Client: The target is an anti-sigma factor antagonist from Pseudomonadota: MSVSIHTQTQGQIAKIKLKGRFNFSAHREFRDAYTSALTDAQVKSFEIDMQDVDYIDSSALGMLLLLKERADAERKEIQIVRCSPVVLDVFKVANFKNLFKIS

The starting binder is an antibody Fv: VH: EVKLQESGPSLVKPSQTLSLTCSVTGDSVALDYWSWIRQFPGNRLEYMGFVYHRGNTFYNPSLKSRISITRDTSKNQYYLDLNSVTTEDTAVYYCANGYGDYWGQGTTVTVSS VL: DIELTQSPATLSVTPGNSVSISCRASQSVQLNDEKHSLFWYQQKSHESPRLLIKYANELESGIPSRFSGSGSGTDFTLSINSVETEDLAVYFCQQGYTELWTFGGGTKLEIK

Where does it sit?

Consultant: Mainly on helices, one carrying Phe24, His27 and Arg28, another region running from Ser58 to Arg70. H: and L: mark the binder's heavy and light chains, numbered sequentially; unprefixed residues are the target's. All structures and binding outcomes here are computed, with nothing measured.

Client: The first trial is H:p.Gly100Asp, in CDR-H3, where glycine grazes Arg28. What happens?

Consultant: It is predicted to impair binding. The aspartate finds no steady partner, and neighbouring H:Asp101 loses its salt bridge to Arg31. The loop may need glycine's flexibility.

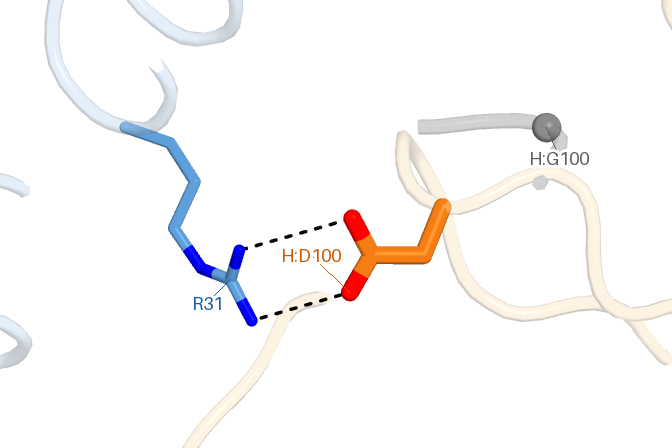
H:p.Gly100Asp near Arg31, with the old side chain gray, the new orange and the target blue. The close-ups each come from a single predicted structure, whose polar contacts are dashed; only those that persist from model to model count as bonds in the text.

Client: And H:p.Tyr52Phe? This CDR-H2 tyrosine rests against Gly62 and Leu66.

Consultant: Predicted affinity is about unchanged. Phenylalanine meets both more lightly, and the hydroxyl seems dispensable.

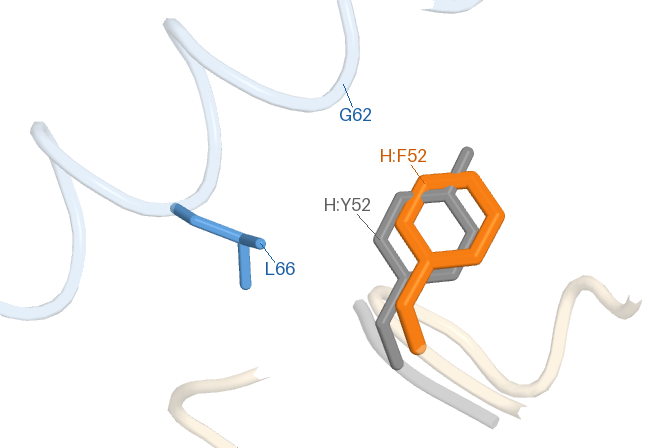
H:p.Tyr52Phe with Gly62 and Leu66.

Client: L:p.Glu99Gly removes a CDR-L3 side chain that lies against Phe24 and hydrogen-bonds to Ser59.

Consultant: That is a predicted loss. Glycine only brushes Phe24 and loses the Ser59 bond, so glutamate probably contributes both packing and a polar tip.

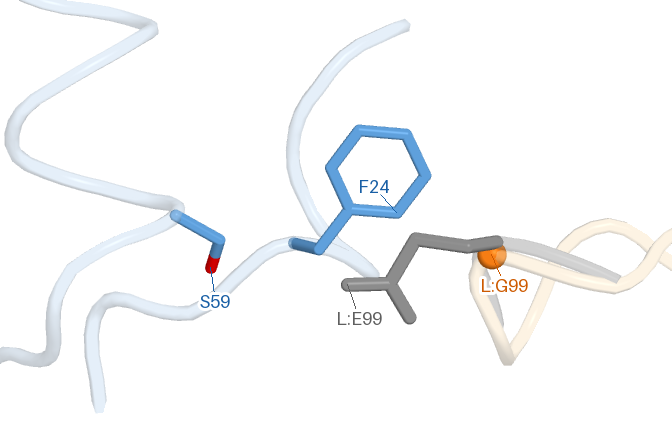
L:p.Glu99Gly with Phe24 and Ser59.

Client: What about L:p.Phe39Leu, in CDR-L1, where the ring presses on Arg28?

Consultant: It is predicted to improve binding and becomes the current lead. Leucine hardly reaches Arg28, and some contacts elsewhere disappear, so the contacts don't explain the gain.

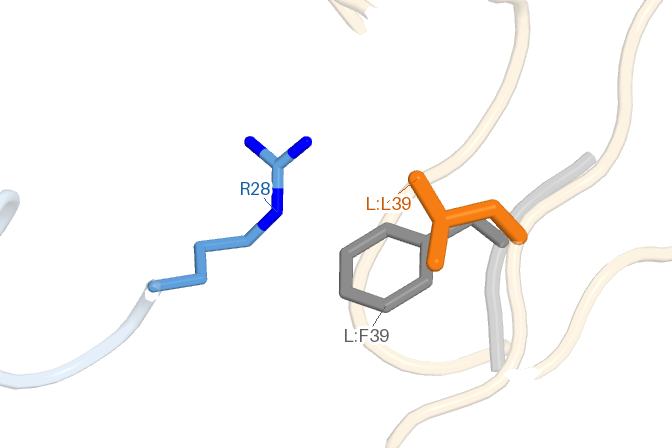
L:p.Phe39Leu beside Arg28.

Client: Next is L:p.Tyr97Leu. This CDR-L3 tyrosine touches Ser25 and hydrogen-bonds to the Met1 backbone.

Consultant: Predicted binding holds level, so the current lead stays. A backbone hydrogen bond to Ser25 replaces those contacts, suggesting the ring is optional.

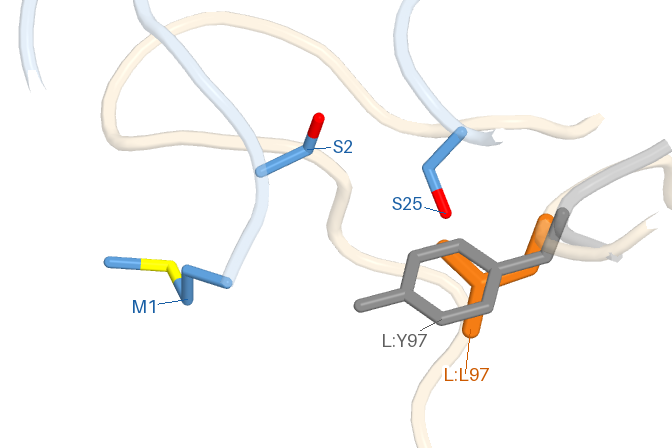
L:p.Tyr97Leu with Met1, Ser2 and Ser25.

Client: And L:p.Leu31Phe? The CDR-L1 leucine contacts Ser2 and Ser25 and pairs backbones with Ser2.

Consultant: There is no clear predicted change. Phenylalanine lies against Ser25 and Glu29 and keeps the backbone hydrogen bond, which may matter more than the side chain.

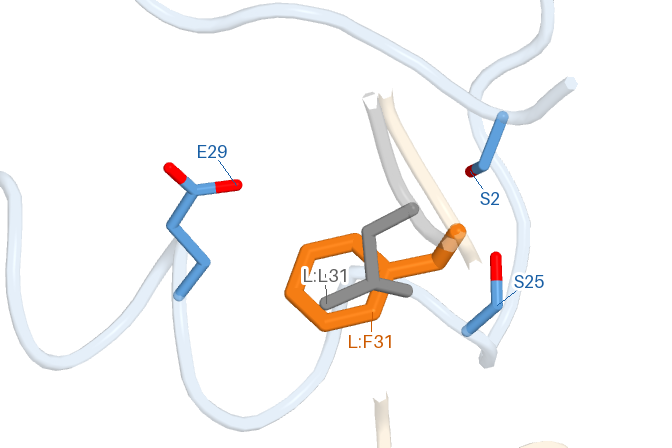
L:p.Leu31Phe with Ser2, Ser25 and Glu29.

Client: L:p.Gly96Asp adds an acid to CDR-L3, where glycine skims Phe24.

Consultant: Predicted affinity is higher, and this joins L:Leu39 in the current lead. The aspartate forms a salt bridge with Arg28 and both packs and hydrogen-bonds with His27. A short carboxylate likely suits this basic, polar patch, even though H:Asp101 gives up its own bridge to Arg28.

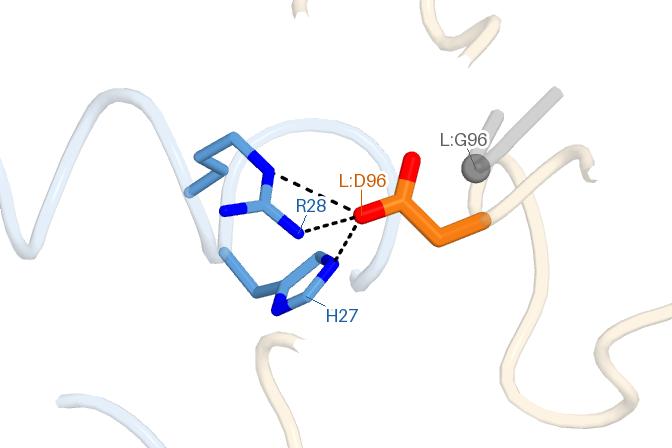
L:p.Gly96Asp with His27 and Arg28.

Client: How about H:p.Tyr52Phe/L:p.Leu39Phe/L:p.Trp101Glu? H:Tyr52 touches Gly62, L:Leu39 grazes Arg28, and L:Trp101, in CDR-L3, now has no steady contact.

Consultant: Together they are predicted to impair binding. H:Phe52 keeps Gly62, L:Phe39 regains Arg28, and L:Glu101 brushes Phe24 and His27. Charge beside Phe24 may be costly, but undoing the earlier leucine replacement could also be responsible.

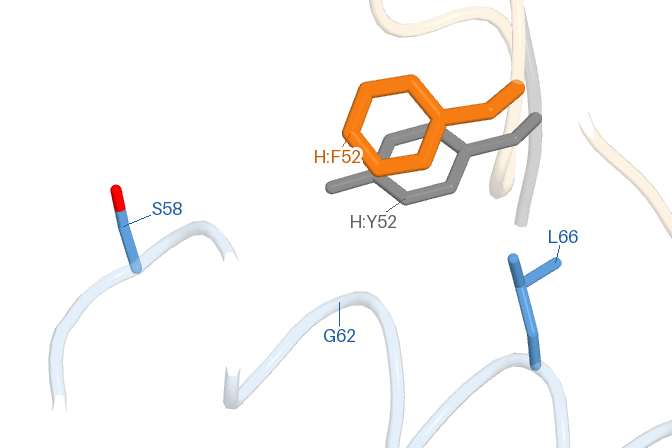
H:p.Tyr52Phe with Ser58, Gly62 and Leu66.

Client: Then H:p.Asn56Tyr/L:p.Leu39Phe/L:p.Tyr97Leu? H:Asn56, in CDR-H2, has no steady partner, L:Leu39 grazes Arg28, and L:Tyr97 touches Ser25.

Consultant: Predicted affinity is much the same. H:Tyr56 reaches Ser58, Leu61 and Leu65, L:Phe39 leans on Arg28, and L:Leu97 skims Phe24 and Ser25. Gains and losses may cancel, though this trial cannot separate them.

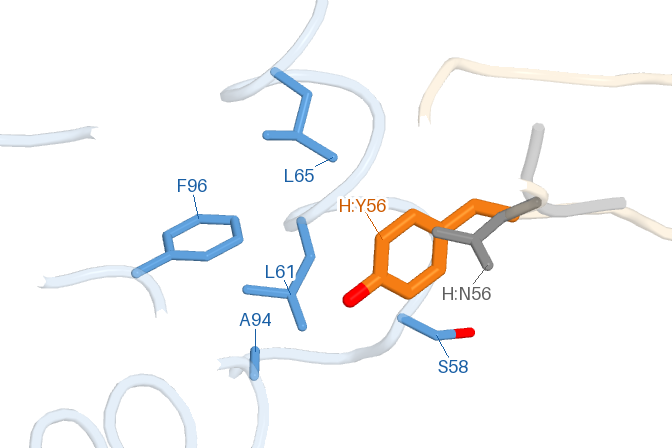
H:p.Asn56Tyr with Ser58, Leu61, Leu65, Ala94 and Phe96.

Client: L:p.Ser37His enlarges a CDR-L1 residue in faint contact with Ser25.

Consultant: The result is a predicted loss. Histidine hydrogen-bonds to the Ser25 backbone, but L:Leu31 loses its backbone pairing with Ser2. The added bulk may displace the loop.

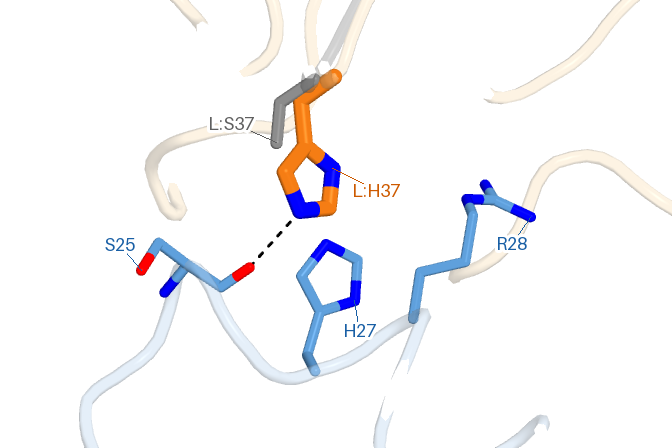
L:p.Ser37His with Ser25, His27 and Arg28.

Client: What of H:p.Ala30Arg, in CDR-H1? Alanine only just reaches Leu66 and Glu69.

Consultant: Predicted binding stays about level. Arginine forms a salt bridge with Glu69, but such a pair may barely repay the cost of shedding water and fixing a flexible side chain.

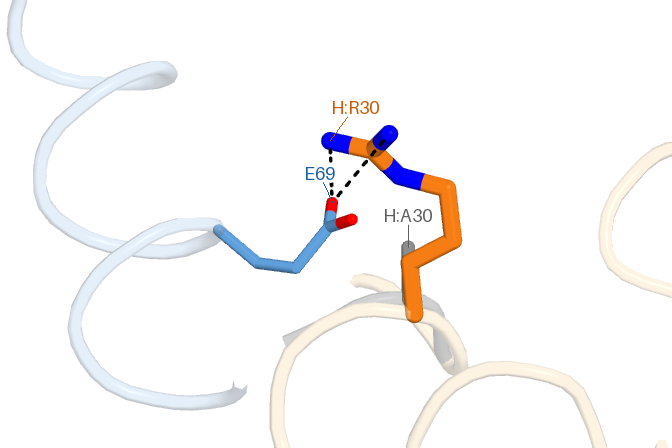
H:p.Ala30Arg beside Glu69.

Client: And L:p.Leu39Tyr, replacing the leucine that grazes Arg28?

Consultant: It makes little predicted difference, and leucine stays. Tyrosine lies against Arg28 and hydrogen-bonds to it. Since this ring is tolerated, small size alone cannot explain leucine's advantage over phenylalanine.

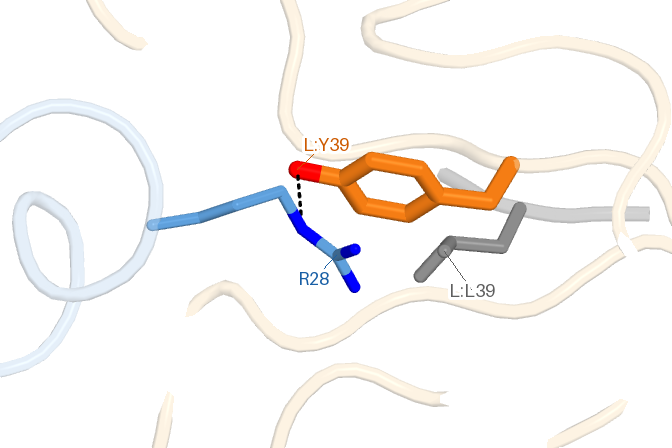
L:p.Leu39Tyr beside Arg28.

Client: Now H:p.Asn56Tyr/L:p.Tyr97Leu/L:p.Trp101Ile. L:Tyr97 touches Ser25, while H:Asn56 and L:Trp101 lack steady partners.

Consultant: This is a predicted gain, and all three enter the current lead. H:Tyr56 covers Leu61, Gly62 and Leu65, L:Ile101 meets Phe24, and L:Leu97 skims Phe24 and Ser25. H:Tyr33 trades Leu66 for Phe24 and a hydrogen bond to His27, and H:Tyr52 adds Met63. Better hydrophobic coverage is a plausible reason, but no single replacement can take the credit here.

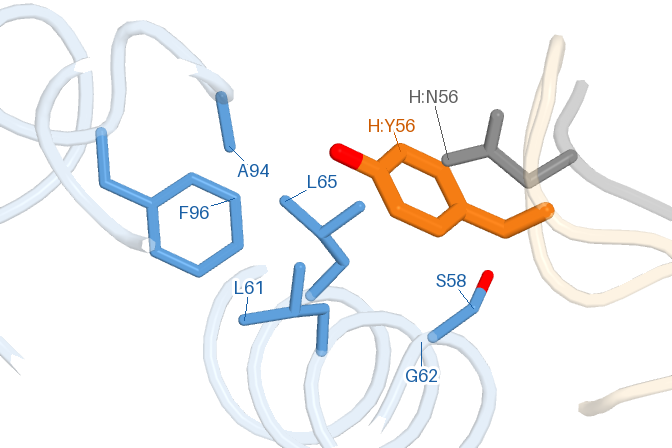
H:p.Asn56Tyr with Leu61, Gly62, Leu65 and Phe96.

Client: What does H:p.Tyr56Gly do, removing the ring from Leu61, Gly62 and Leu65?

Consultant: Predicted affinity is lower. Glycine makes no steady contact, and H:Tyr52 loses Met63 and Leu66. This isolates position 56 and suggests its ring both covers the leucines and steadies nearby packing.

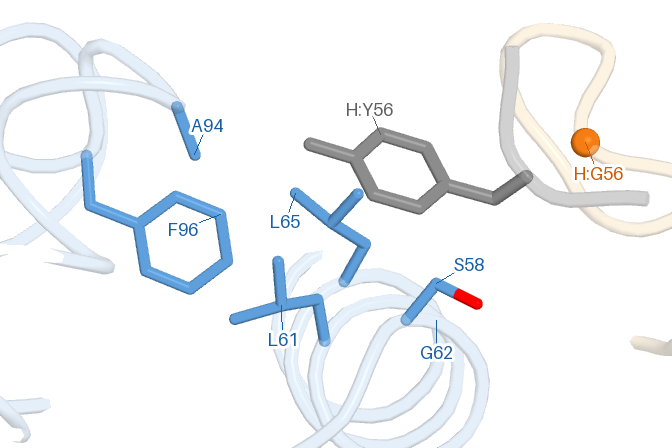
H:p.Tyr56Gly with Leu61, Gly62 and Leu65.

Client: And H:p.Ala30Val/H:p.Gly55Ala/H:p.Tyr99Trp? H:Ala30 brushes Leu66 and Glu69, and H:Gly55 brushes Ser58. H:Tyr99, in CDR-H3, lies against His27, Arg28 and Arg31, with a backbone hydrogen bond to Arg28.

Consultant: The set is predicted to impair binding. Valine's contacts stay faint, alanine has no steady ones, and tryptophan exchanges His27 for Leu66. L:Glu99 also loses its Ser59 bond. The extra bulk may shift the fit, but the responsible replacement is unclear.

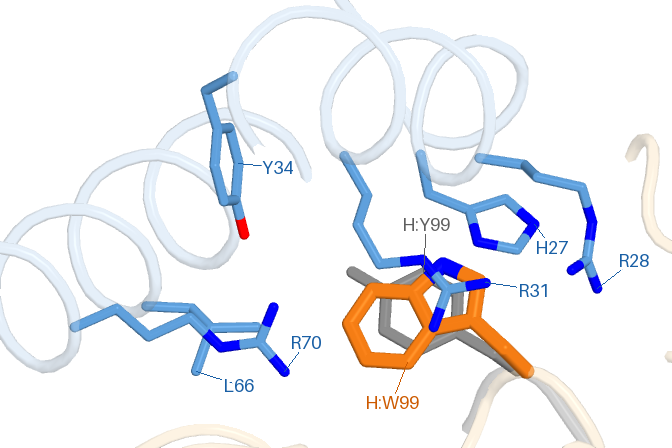
H:p.Tyr99Trp with His27, Arg28, Arg31 and Leu66.

Client: What about H:p.Tyr33Leu/H:p.Tyr56Thr/L:p.Leu39Phe? H:Tyr33, in CDR-H1, touches Phe24 and hydrogen-bonds to His27. H:Tyr56 covers Leu61, Gly62 and Leu65, and L:Leu39 grazes Arg28.

Consultant: That brings a large predicted loss. H:Leu33 scarcely reaches His27, H:Thr56 has no steady partner, and L:Phe39 returns to Arg28. Removing both tyrosines probably strips much of the hydrophobic packing, though each replacement's share is unknown.

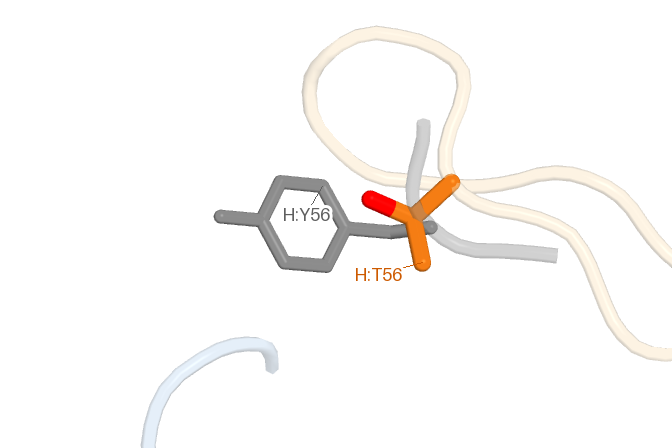
H:p.Tyr56Thr, with no target residue near enough to draw.

Client: And H:p.Tyr56Phe alone, at that same Leu61, Gly62 and Leu65 patch?

Consultant: Predicted affinity is essentially unchanged, so tyrosine stays. Phenylalanine keeps both leucines, implying that the ring matters more than the hydroxyl.

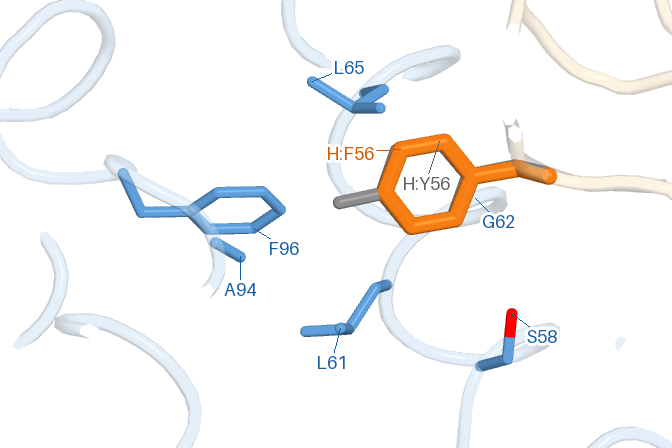
H:p.Tyr56Phe with Leu61, Gly62 and Leu65.

Client: How does H:p.Tyr56Met/H:p.Gly98Pro/L:p.Asp33Gly fare? H:Tyr56 covers that patch, H:Gly98 in CDR-H3 skims His27, and L:Asp33 in CDR-L1 skims Met1.

Consultant: It is a predicted loss. H:Met56 and L:Gly33 have no steady contacts, H:Pro98 brushes His27 and Arg28, and H:Tyr33 lets go of Phe24 and His27. Losing the ring is a likely contributor, although proline could also distort CDR-H3.

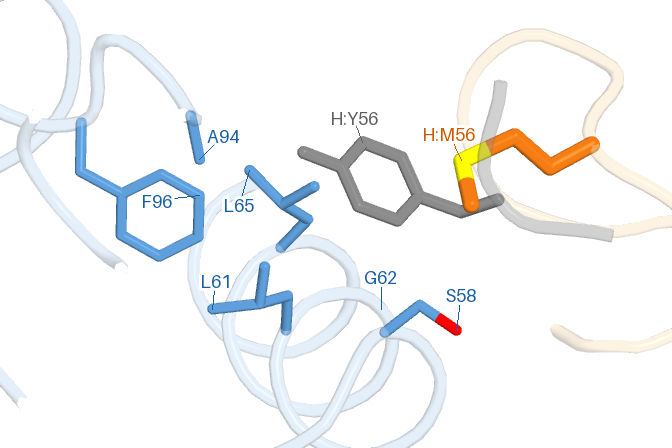
H:p.Tyr56Met with Leu61, Gly62 and Leu65.

Client: Which design comes out best?

Consultant: The one carrying H:p.Asn56Tyr/L:p.Phe39Leu/L:p.Gly96Asp/L:p.Tyr97Leu/L:p.Trp101Ile, with a confidently modelled interface and a large predicted gain over the start: VH: EVKLQESGPSLVKPSQTLSLTCSVTGDSVALDYWSWIRQFPGNRLEYMGFVYHRGYTFYNPSLKSRISITRDTSKNQYYLDLNSVTTEDTAVYYCANGYGDYWGQGTTVTVSS VL: DIELTQSPATLSVTPGNSVSISCRASQSVQLNDEKHSLLWYQQKSHESPRLLIKYANELESGIPSRFSGSGSGTDFTLSINSVETEDLAVYFCQQDLTELITFGGGTKLEIK

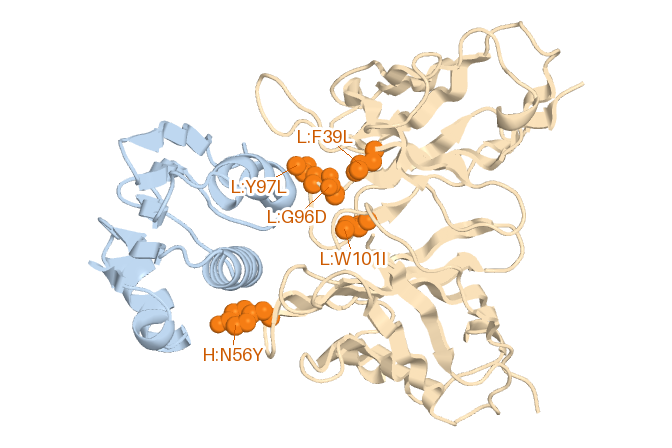
The final complex, target pale blue and binder pale orange, with side chains that differ from the start as orange spheres.

Client: So what does this target want from a binder?

Consultant: The predictions favor an aromatic ring at H:56 over Leu61 and Leu65, and a short acid at L:96 facing His27 and Arg28. They also favor keeping L:Glu99 against Phe24 and Ser59, glycine at H:100, and leucine or tyrosine at L:39.

In the best model, H:Tyr33, H:Phe50 and L:Ile101 surround Phe24, H:Tyr52 covers Gly62, Met63 and Leu66, and H:Tyr99 and L:Tyr55 lie against Arg28. H:Asp32 and H:Asp101 pair with Arg70 and Arg31. Most of these are not varied alone, so their individual importance is less certain.

The predictions argue against glycine at H:56 or L:99, histidine at L:37 and aspartate at H:100, and, more tentatively, against losing the H:33 ring or putting an acid at L:101. Extra polar contacts from H:30 or L:39 bring no predicted gain, so a new bond is worth judging by what it costs the surrounding interface.